Interviewer: Which surface of the target does the binder cover?

Designer: A helical face of a Spo0E-like sporulation regulatory protein from Oceanobacillus. Aliphatic and aromatic side chains run along it, mixed with histidines and charged residues. The binder, a 64-residue minibinder, lays two helices against this face.

Interviewer: Here is the target sequence: MTDIIARFEIEKQCYIDCHLRGISAIHRGDYQEMDLCLKDARKSLIAMQNLEIEYKLHKEIKDLAQCATTGIVLQNIVDSIEQNHQQFMRSRI

And here is the starting binder: SILERIEEYIEIIKAAIAEIQELLKQDSEDALKKIDANQDVIEAAYDKIYKLMKLREAEEAAAQ

Backbone model:
Amino acid sequence: MTDIIARFEIEKQCYIDCHLRGISAIHRGDYQEMDLCLKDARKSLIAMQNLEIEYKLHKEIKDLAQCATTGIVLQNIVDSIEQNHQQFMRSRI
Amino acid sequence: SILERIEEYIEIIKAAIAEIQELLKQDSEDALKKIDANQDVIEAAYDKIYKLMKLREAEEAAAQ
């Protein structure tokens, strides 16, 4: 949960920085840097969108565990999320 | 002129970035959808700027 929030804040800052770099590149006429800035910004936006989905899933599981209070249900859901998280981290590398 | 048109697209990009900065303060899925739309606007404007600069280069070469 806290890890997802920290990663989202990093991507948000990267996204803002990419656009600021992009403005600077436009003023210098550096169109190759413009292209790189757009690609980097799009990657950060996609990462933020994926992290938002992860956050919603973790919050739903936490709310379900508080309502149902069953360790078996919680553990099965946590295990499924951890498998998906590992798959995501491997594809990002 | 080609330069005036390039400047118009630069202003569109600046406005979209300003809106994105405000949307990032909201931390919501709805805000991220609006940011995605603004990113599309920025990407289209960059494409227009690139093509206009290529057109200007071609016109200058033809004038020699």

What kind of evidence are we discussing?

Designer: Every structure and outcome is a computed prediction, and none is confirmed by experiment. Each trial makes one or more swaps in the parent sequence, meaning the best binder so far, and is compared with it.

Interviewer: Binder Ile17 rests against target His19 and Ile23. What does p.Ile17Met do?

Designer: It is predicted to be tolerated, with no real gain, so the parent sequence stays. Methionine keeps the His19 contact but loses Ile23, and the binder shifts. Contacts gained and lost elsewhere may cancel out.

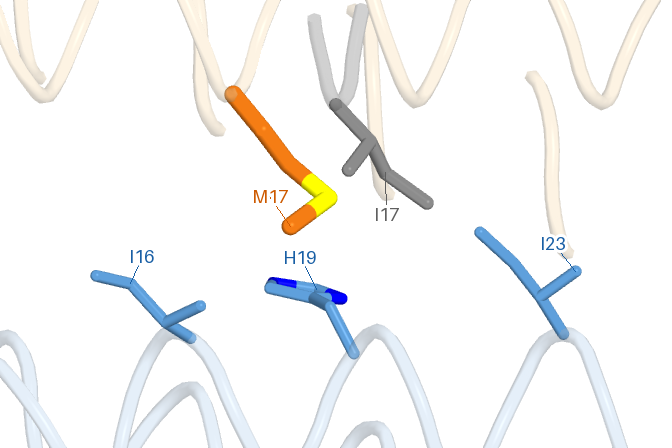
The p.Ile17Met swap, with the old side chain gray, the new one orange, and target Ile16, His19 and Ile23 blue. In every panel, a dashed line is a polar contact in that particular model; the text goes by what most predictions agree on, which may be fewer bonds.

Interviewer: And p.Leu24Lys, where the leucine lies against target Lys12 and Ile16?

Designer: It ranks far lower. No reliable binding arrangement emerges, but lysine plausibly spoils a nonpolar contact while bringing positive charge next to target Lys12.

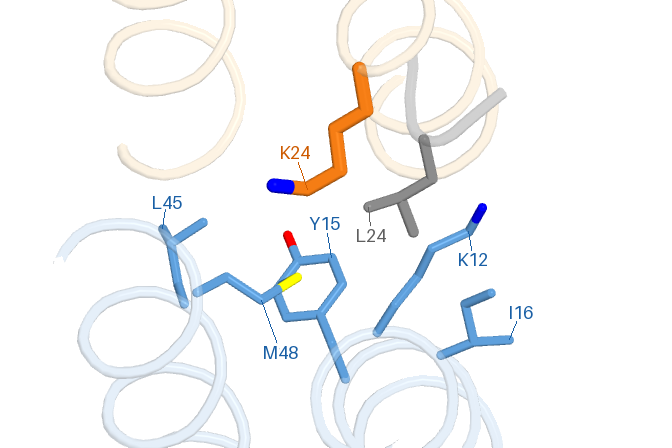
The p.Leu24Lys swap among target Lys12, Tyr15, Ile16, Leu45 and Met48.

Interviewer: What about p.Glu29Ile + p.Leu32Phe? The glutamate forms a salt bridge with target Lys56, and the leucine touches target Phe8 and Glu52.

Designer: The ranking is essentially unchanged, so neither is kept. Phenylalanine also reaches target Leu45, Met48 and Gln49, while isoleucine gives up the salt bridge. Extra packing may offset lost charge pairing.

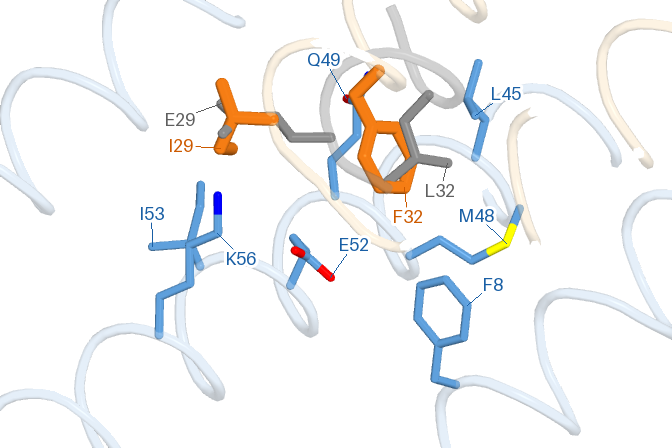
The p.Glu29Ile + p.Leu32Phe pair near target Phe8, Met48, Glu52 and Lys56.

Interviewer: In p.Ile13Leu + p.Asp27Ile, the original isoleucine only grazes target Ile26, and the aspartate sits in a loop with no lasting target contact. What happens?

Designer: The pair is predicted to be severely damaging. The binder's placement becomes uncertain, and those sparse original contacts don't explain why.

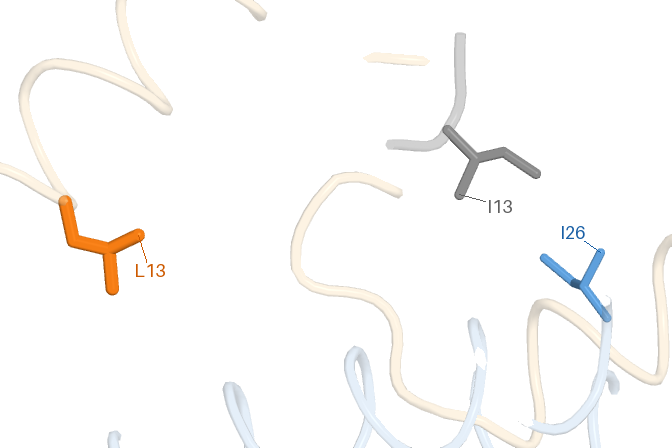
The p.Ile13Leu swap beside target Ile26, with the variant overlaid on the earlier pose.

Interviewer: Take p.Leu32Glu + p.Tyr46Ile. The leucine meets target Phe8 and Glu52, and the tyrosine covers target Ile26, Met34 and Leu38.

Designer: That ranks lower, with no dependable docking. An acid near target Glu52 could be repelled, and isoleucine may cover less nonpolar surface than tyrosine. Either swap could be responsible.

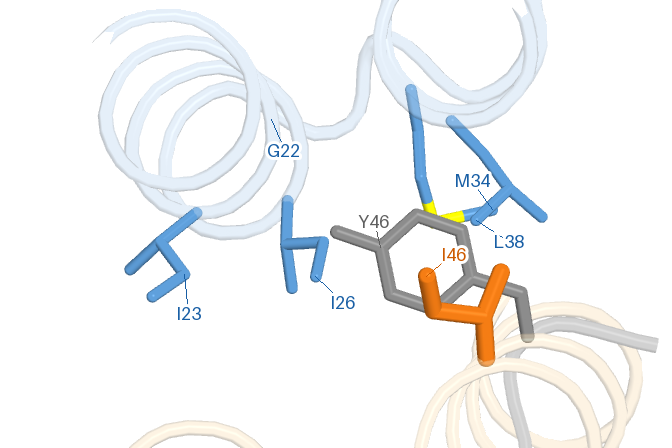
The p.Tyr46Ile swap with target Ile26, Met34 and Leu38.

Interviewer: How does p.Ile42Tyr + p.Ile49Trp fare? Binder Ile42 presses on target His19, while binder Ile49 just brushes target Met34.

Designer: It is expected to reduce affinity sharply. The binder cannot be placed with confidence, perhaps because the larger rings crowd the interface.

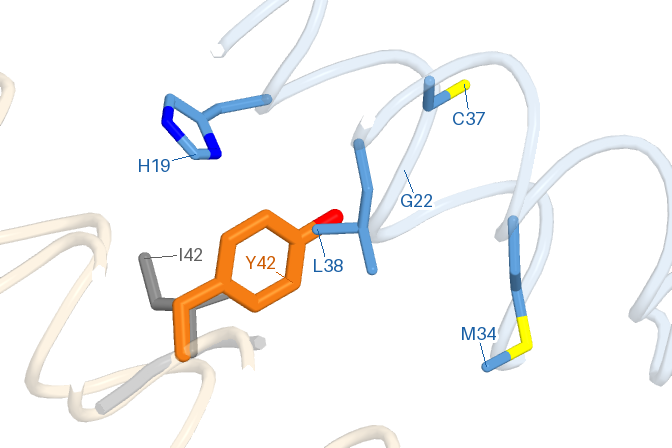
The p.Ile42Tyr swap overlaid on the earlier pose, near target His19, Gly22 and Leu38.

Interviewer: Consider p.Lys14Glu + p.Met53Gln. The lysine hardly reaches target His27, and the methionine leans on target Tyr31.

Designer: The modelled interaction gets stronger, and both swaps enter the parent sequence. Glutamate hydrogen-bonds to His27, glutamine adds a hydrogen bond to its Tyr31 contact, and binder Ile49 now meets that tyrosine too. The polar pairings probably help, though this trial cannot divide the credit.

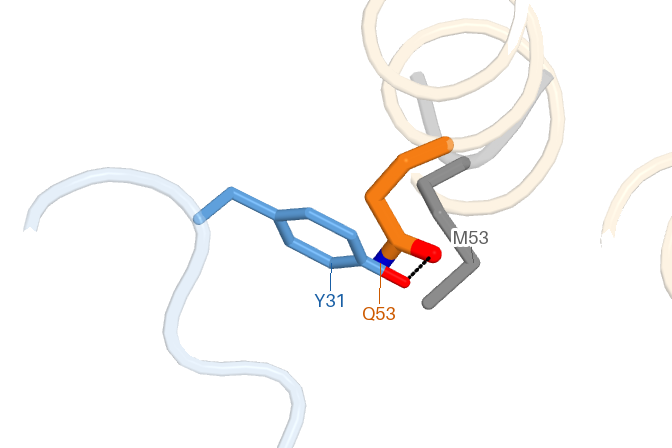
The p.Met53Gln swap beside target Tyr31.

Interviewer: What if p.Glu14Arg replaces the glutamate bonded to target His27?

Designer: The design ranks lower. Arginine still bonds to that histidine and also touches target Ile23, so contacts alone don't explain the drop. The site may prefer negative charge or a shorter side chain.

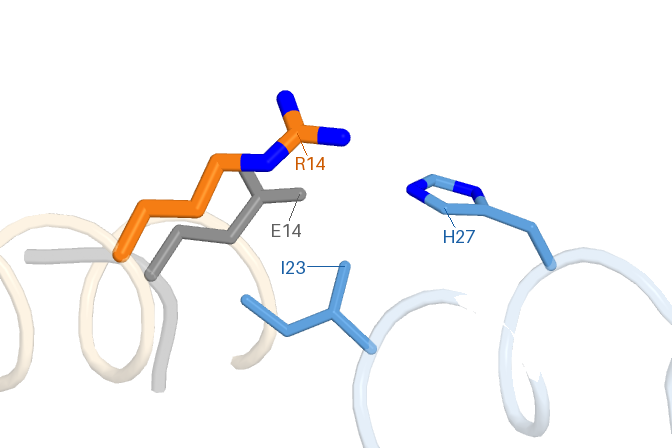
The p.Glu14Arg swap with target Ile23 and His27.

Interviewer: And p.Glu14Lys + p.Leu32Thr, changing that same glutamate and the leucine against target Phe8 and Glu52?

Designer: The modelled interaction gets much weaker. The binder shifts, lysine trades the hydrogen bond for contact with target Ile23, and threonine finds no consistent partner. Both losses may contribute.

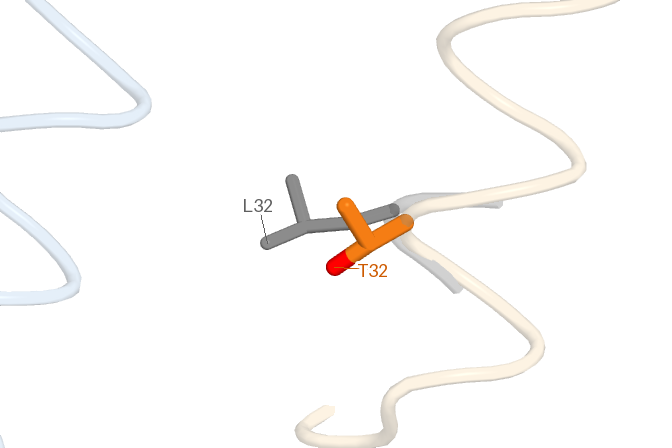
The p.Leu32Thr swap, with the old binder overlaid on the new pose.

Interviewer: Now p.Glu29Trp + p.Asp36Asn. The glutamate pairs with target Lys56. The aspartate bridges to target Arg42, touches Leu45 and hydrogen-bonds to Gln49.

Designer: These are predicted to be tolerated, but are not carried forward. Tryptophan lies against target Phe8, Leu51, Glu52 and Tyr55. Asparagine keeps the aspartate's partners, now holding Arg42 by a hydrogen bond. Those contacts may compensate for the lost salt bridges.

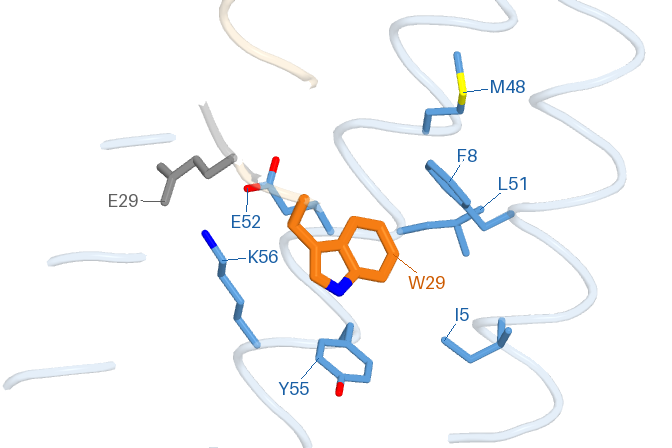
The p.Glu29Trp swap among target Phe8, Leu51, Glu52, Tyr55 and Lys56.

Interviewer: What comes of p.Ile17Phe + p.Tyr50Leu? The isoleucine contacts target His19 and Ile23, while the tyrosine has no stable target contact in this parent sequence.

Designer: The pair is predicted to be advantageous, and both are kept. Phenylalanine spans target Ile16, His19, Leu20 and Ile23, and leucine reaches target Met34. Broader nonpolar packing is the likely reason, from either swap or both.

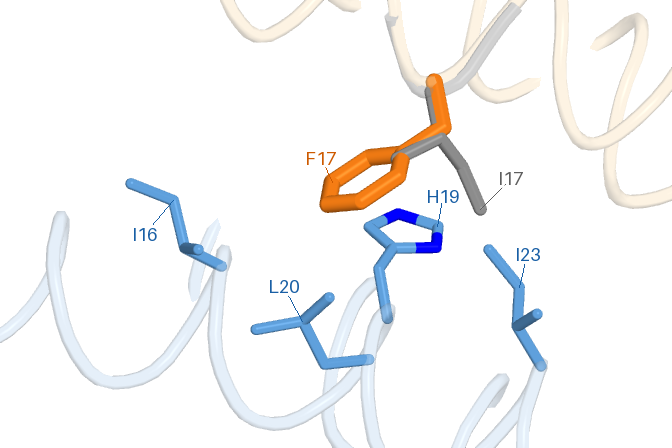
The p.Ile17Phe swap with target Ile16, His19, Leu20 and Ile23.

Interviewer: Binder Glu43 touches target Leu38 and forms a salt bridge with target Arg42. How about p.Glu43Tyr?

Designer: It is expected to reduce affinity. Tyrosine retains the Leu38 contact, but the bridge disappears, and binder Gln39 also loses touch with the arginine. Charge pairing seems valuable here.

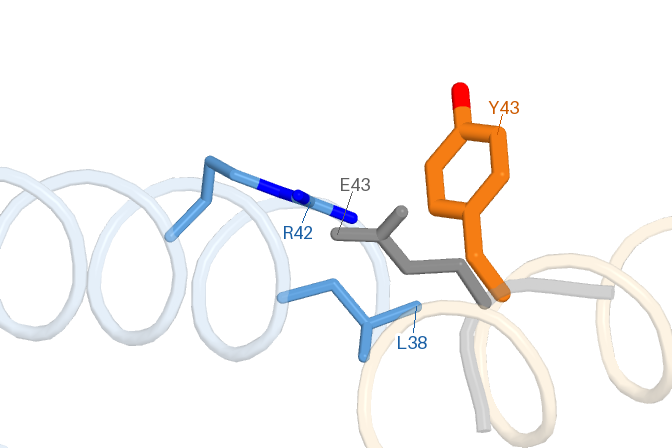
The p.Glu43Tyr swap beside target Leu38 and Arg42.

Interviewer: And p.Phe17Met + p.Leu32His? The phenylalanine covers target Ile16, His19, Leu20 and Ile23, and the leucine currently meets target Phe8, Met48, Gln49 and Glu52.

Designer: This variant ranks much lower. The binder moves, methionine holds only Ile16 and His19, and histidine merely skims target Glu52 and Lys56. Reduced packing at both sites probably matters.

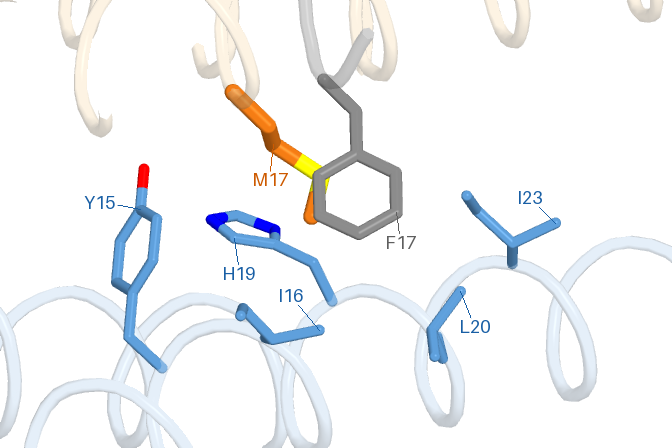
The p.Phe17Met swap near target Ile16, His19, Leu20 and Ile23.

Interviewer: Binder Ile10 sits against target Ile26. What follows from p.Ile10Gln?

Designer: The ranking holds level, and isoleucine stays. Glutamine preserves the contact, suggesting that its methylene groups supply enough packing.

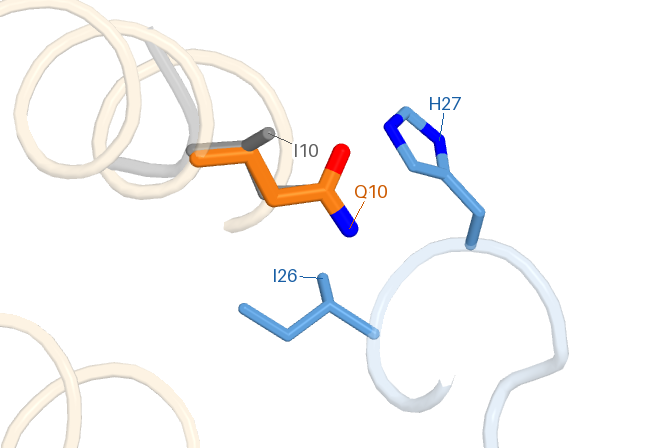
The p.Ile10Gln swap with target Ile26 and His27.

Interviewer: What about p.Ile6Trp, where the isoleucine scarcely reaches target Tyr31?

Designer: That is expected to enhance affinity, and it joins the parent sequence. Tryptophan rests on target Ile26 and hydrogen-bonds to Tyr31. Binder Ile10 and Ile13 also gain contacts with target His27 and Ile23, respectively. A large ring bearing a hydrogen-bond donor appears to suit this partly polar patch.

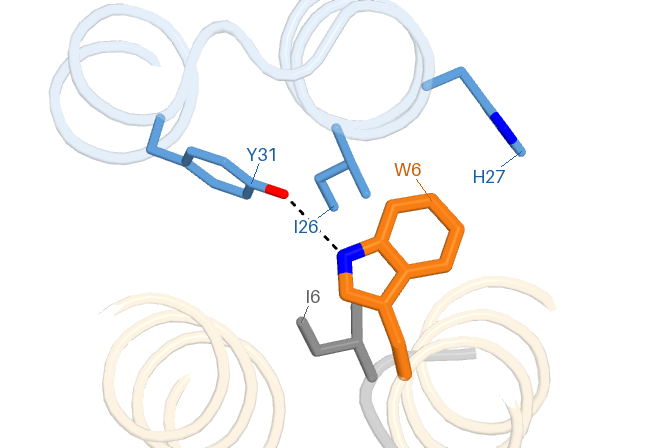
The p.Ile6Trp swap among target Ile26, His27 and Tyr31.

Interviewer: Binder Asp40 makes a salt bridge to target Arg42. What does p.Asp40Asn change?

Designer: Little in the ranking, so aspartate remains. Asparagine hydrogen-bonds to the arginine, which may suffice with binder Asp36 and Glu43 still supplying charge.

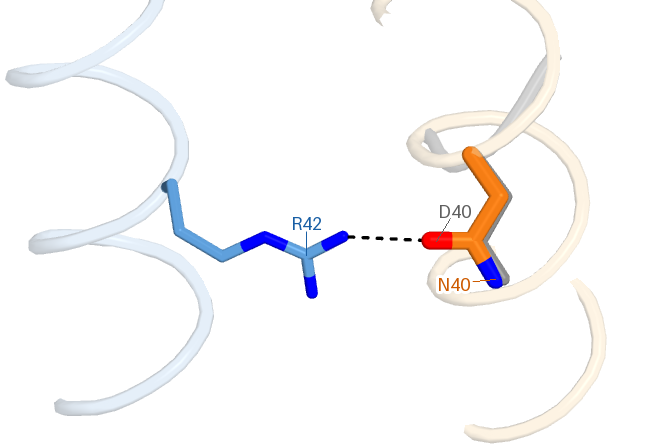
The p.Asp40Asn swap beside target Arg42.

Interviewer: Then p.Trp6Ile + p.Asp36Glu? The tryptophan engages target Ile26 and Tyr31, and the aspartate engages target Arg42, Leu45 and Gln49.

Designer: The modelled interaction gets weaker. Glutamate preserves the aspartate's contacts, whereas isoleucine makes none that persist. Losing tryptophan is the likelier cause, since adding it alone ranks higher.

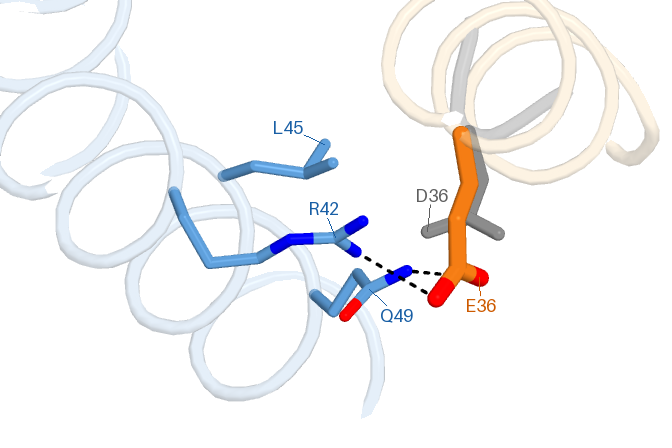
The p.Asp36Glu swap with target Arg42, Leu45 and Gln49.

Interviewer: How does p.Leu32Gln do, replacing the leucine against target Phe8 and Glu52?

Designer: It is predicted to be highly damaging. Glutamine keeps the Glu52 contact but loses Phe8. This single swap suggests a need for a hydrophobic side chain here, consistent with the lower-ranking glutamate, threonine and histidine variants and the tolerated phenylalanine one.

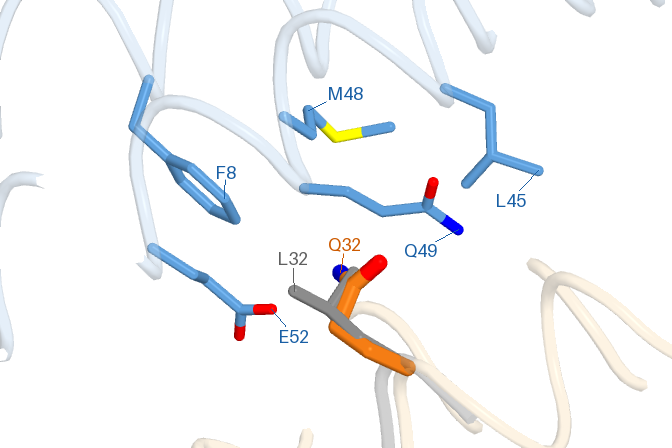
The p.Leu32Gln swap among target Phe8, Leu45, Met48, Gln49 and Glu52.

Interviewer: And p.Gln26Glu + p.Asp36Glu? The loop glutamine has no regular target partner, while the aspartate meets target Arg42, Leu45 and Gln49.

Designer: They rank about even with the parent sequence and are not adopted. Binder Glu26 stays unengaged, and binder Glu36 reproduces the aspartate's contacts, so either acid seems to fit there.

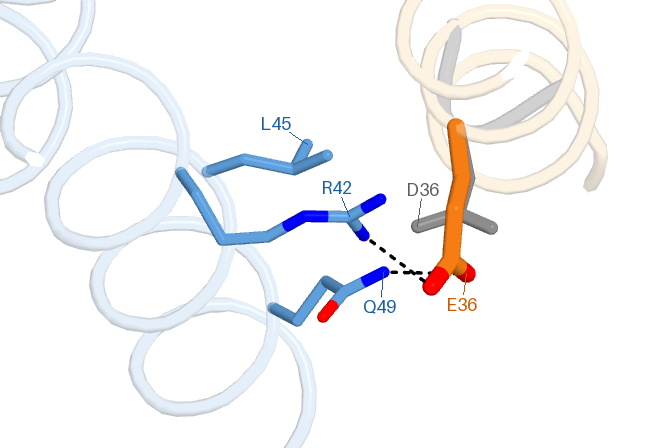
The p.Asp36Glu swap near target Arg42, Leu45 and Gln49.

Interviewer: Which design ranks highest overall?

Designer: The one carrying p.Ile6Trp + p.Lys14Glu + p.Ile17Phe + p.Tyr50Leu + p.Met53Gln. It ranks far higher than the start, and its interface is predicted with confidence.

Its sequence is: SILERWEEYIEIIEAAFAEIQELLKQDSEDALKKIDANQDVIEAAYDKILKLQKLREAEEAAAQ

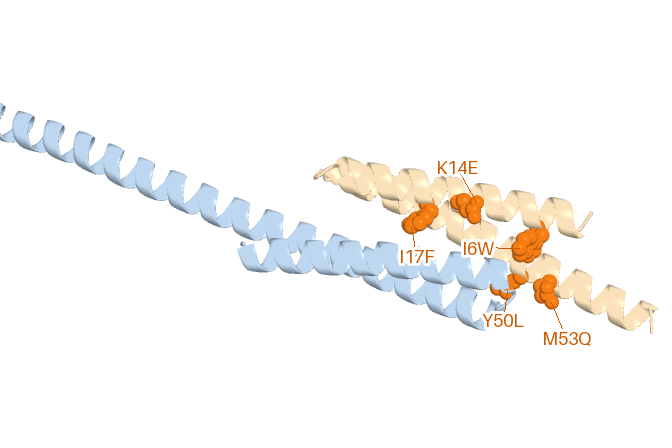
The final complex, with the target pale blue, the binder pale orange, and side chains that differ from the start as orange spheres.

Interviewer: So what does this target want from a binder?

Designer: The predictions favor broad hydrophobic coverage with well-placed polar partners. On the binder's first helix, that means tryptophan at 6 for target Ile26 and Tyr31, and glutamate rather than a basic residue at 14 for target His27. On the second, it means a sizeable hydrophobic residue at 32 for target Phe8, and glutamate at 43 for target Arg42.

Binder Phe17 and Leu50 add nonpolar contacts, and binder Gln53 bonds to target Tyr31, though each enters alongside another swap. Binder Leu24 is worth retaining, and probably Tyr46. Binder Gln39 hydrogen-bonds to target Tyr15 and His19, but its importance is untested. Binder positions 10, 29, 36 and 40 look more forgiving.

The predictions argue against polar residues at binder position 32, lysine at 24, tyrosine at 43, and large aromatics at 42 and 49 together. They also disfavor leucine at 13 combined with isoleucine at 27, even though the original residues there hardly meet the target.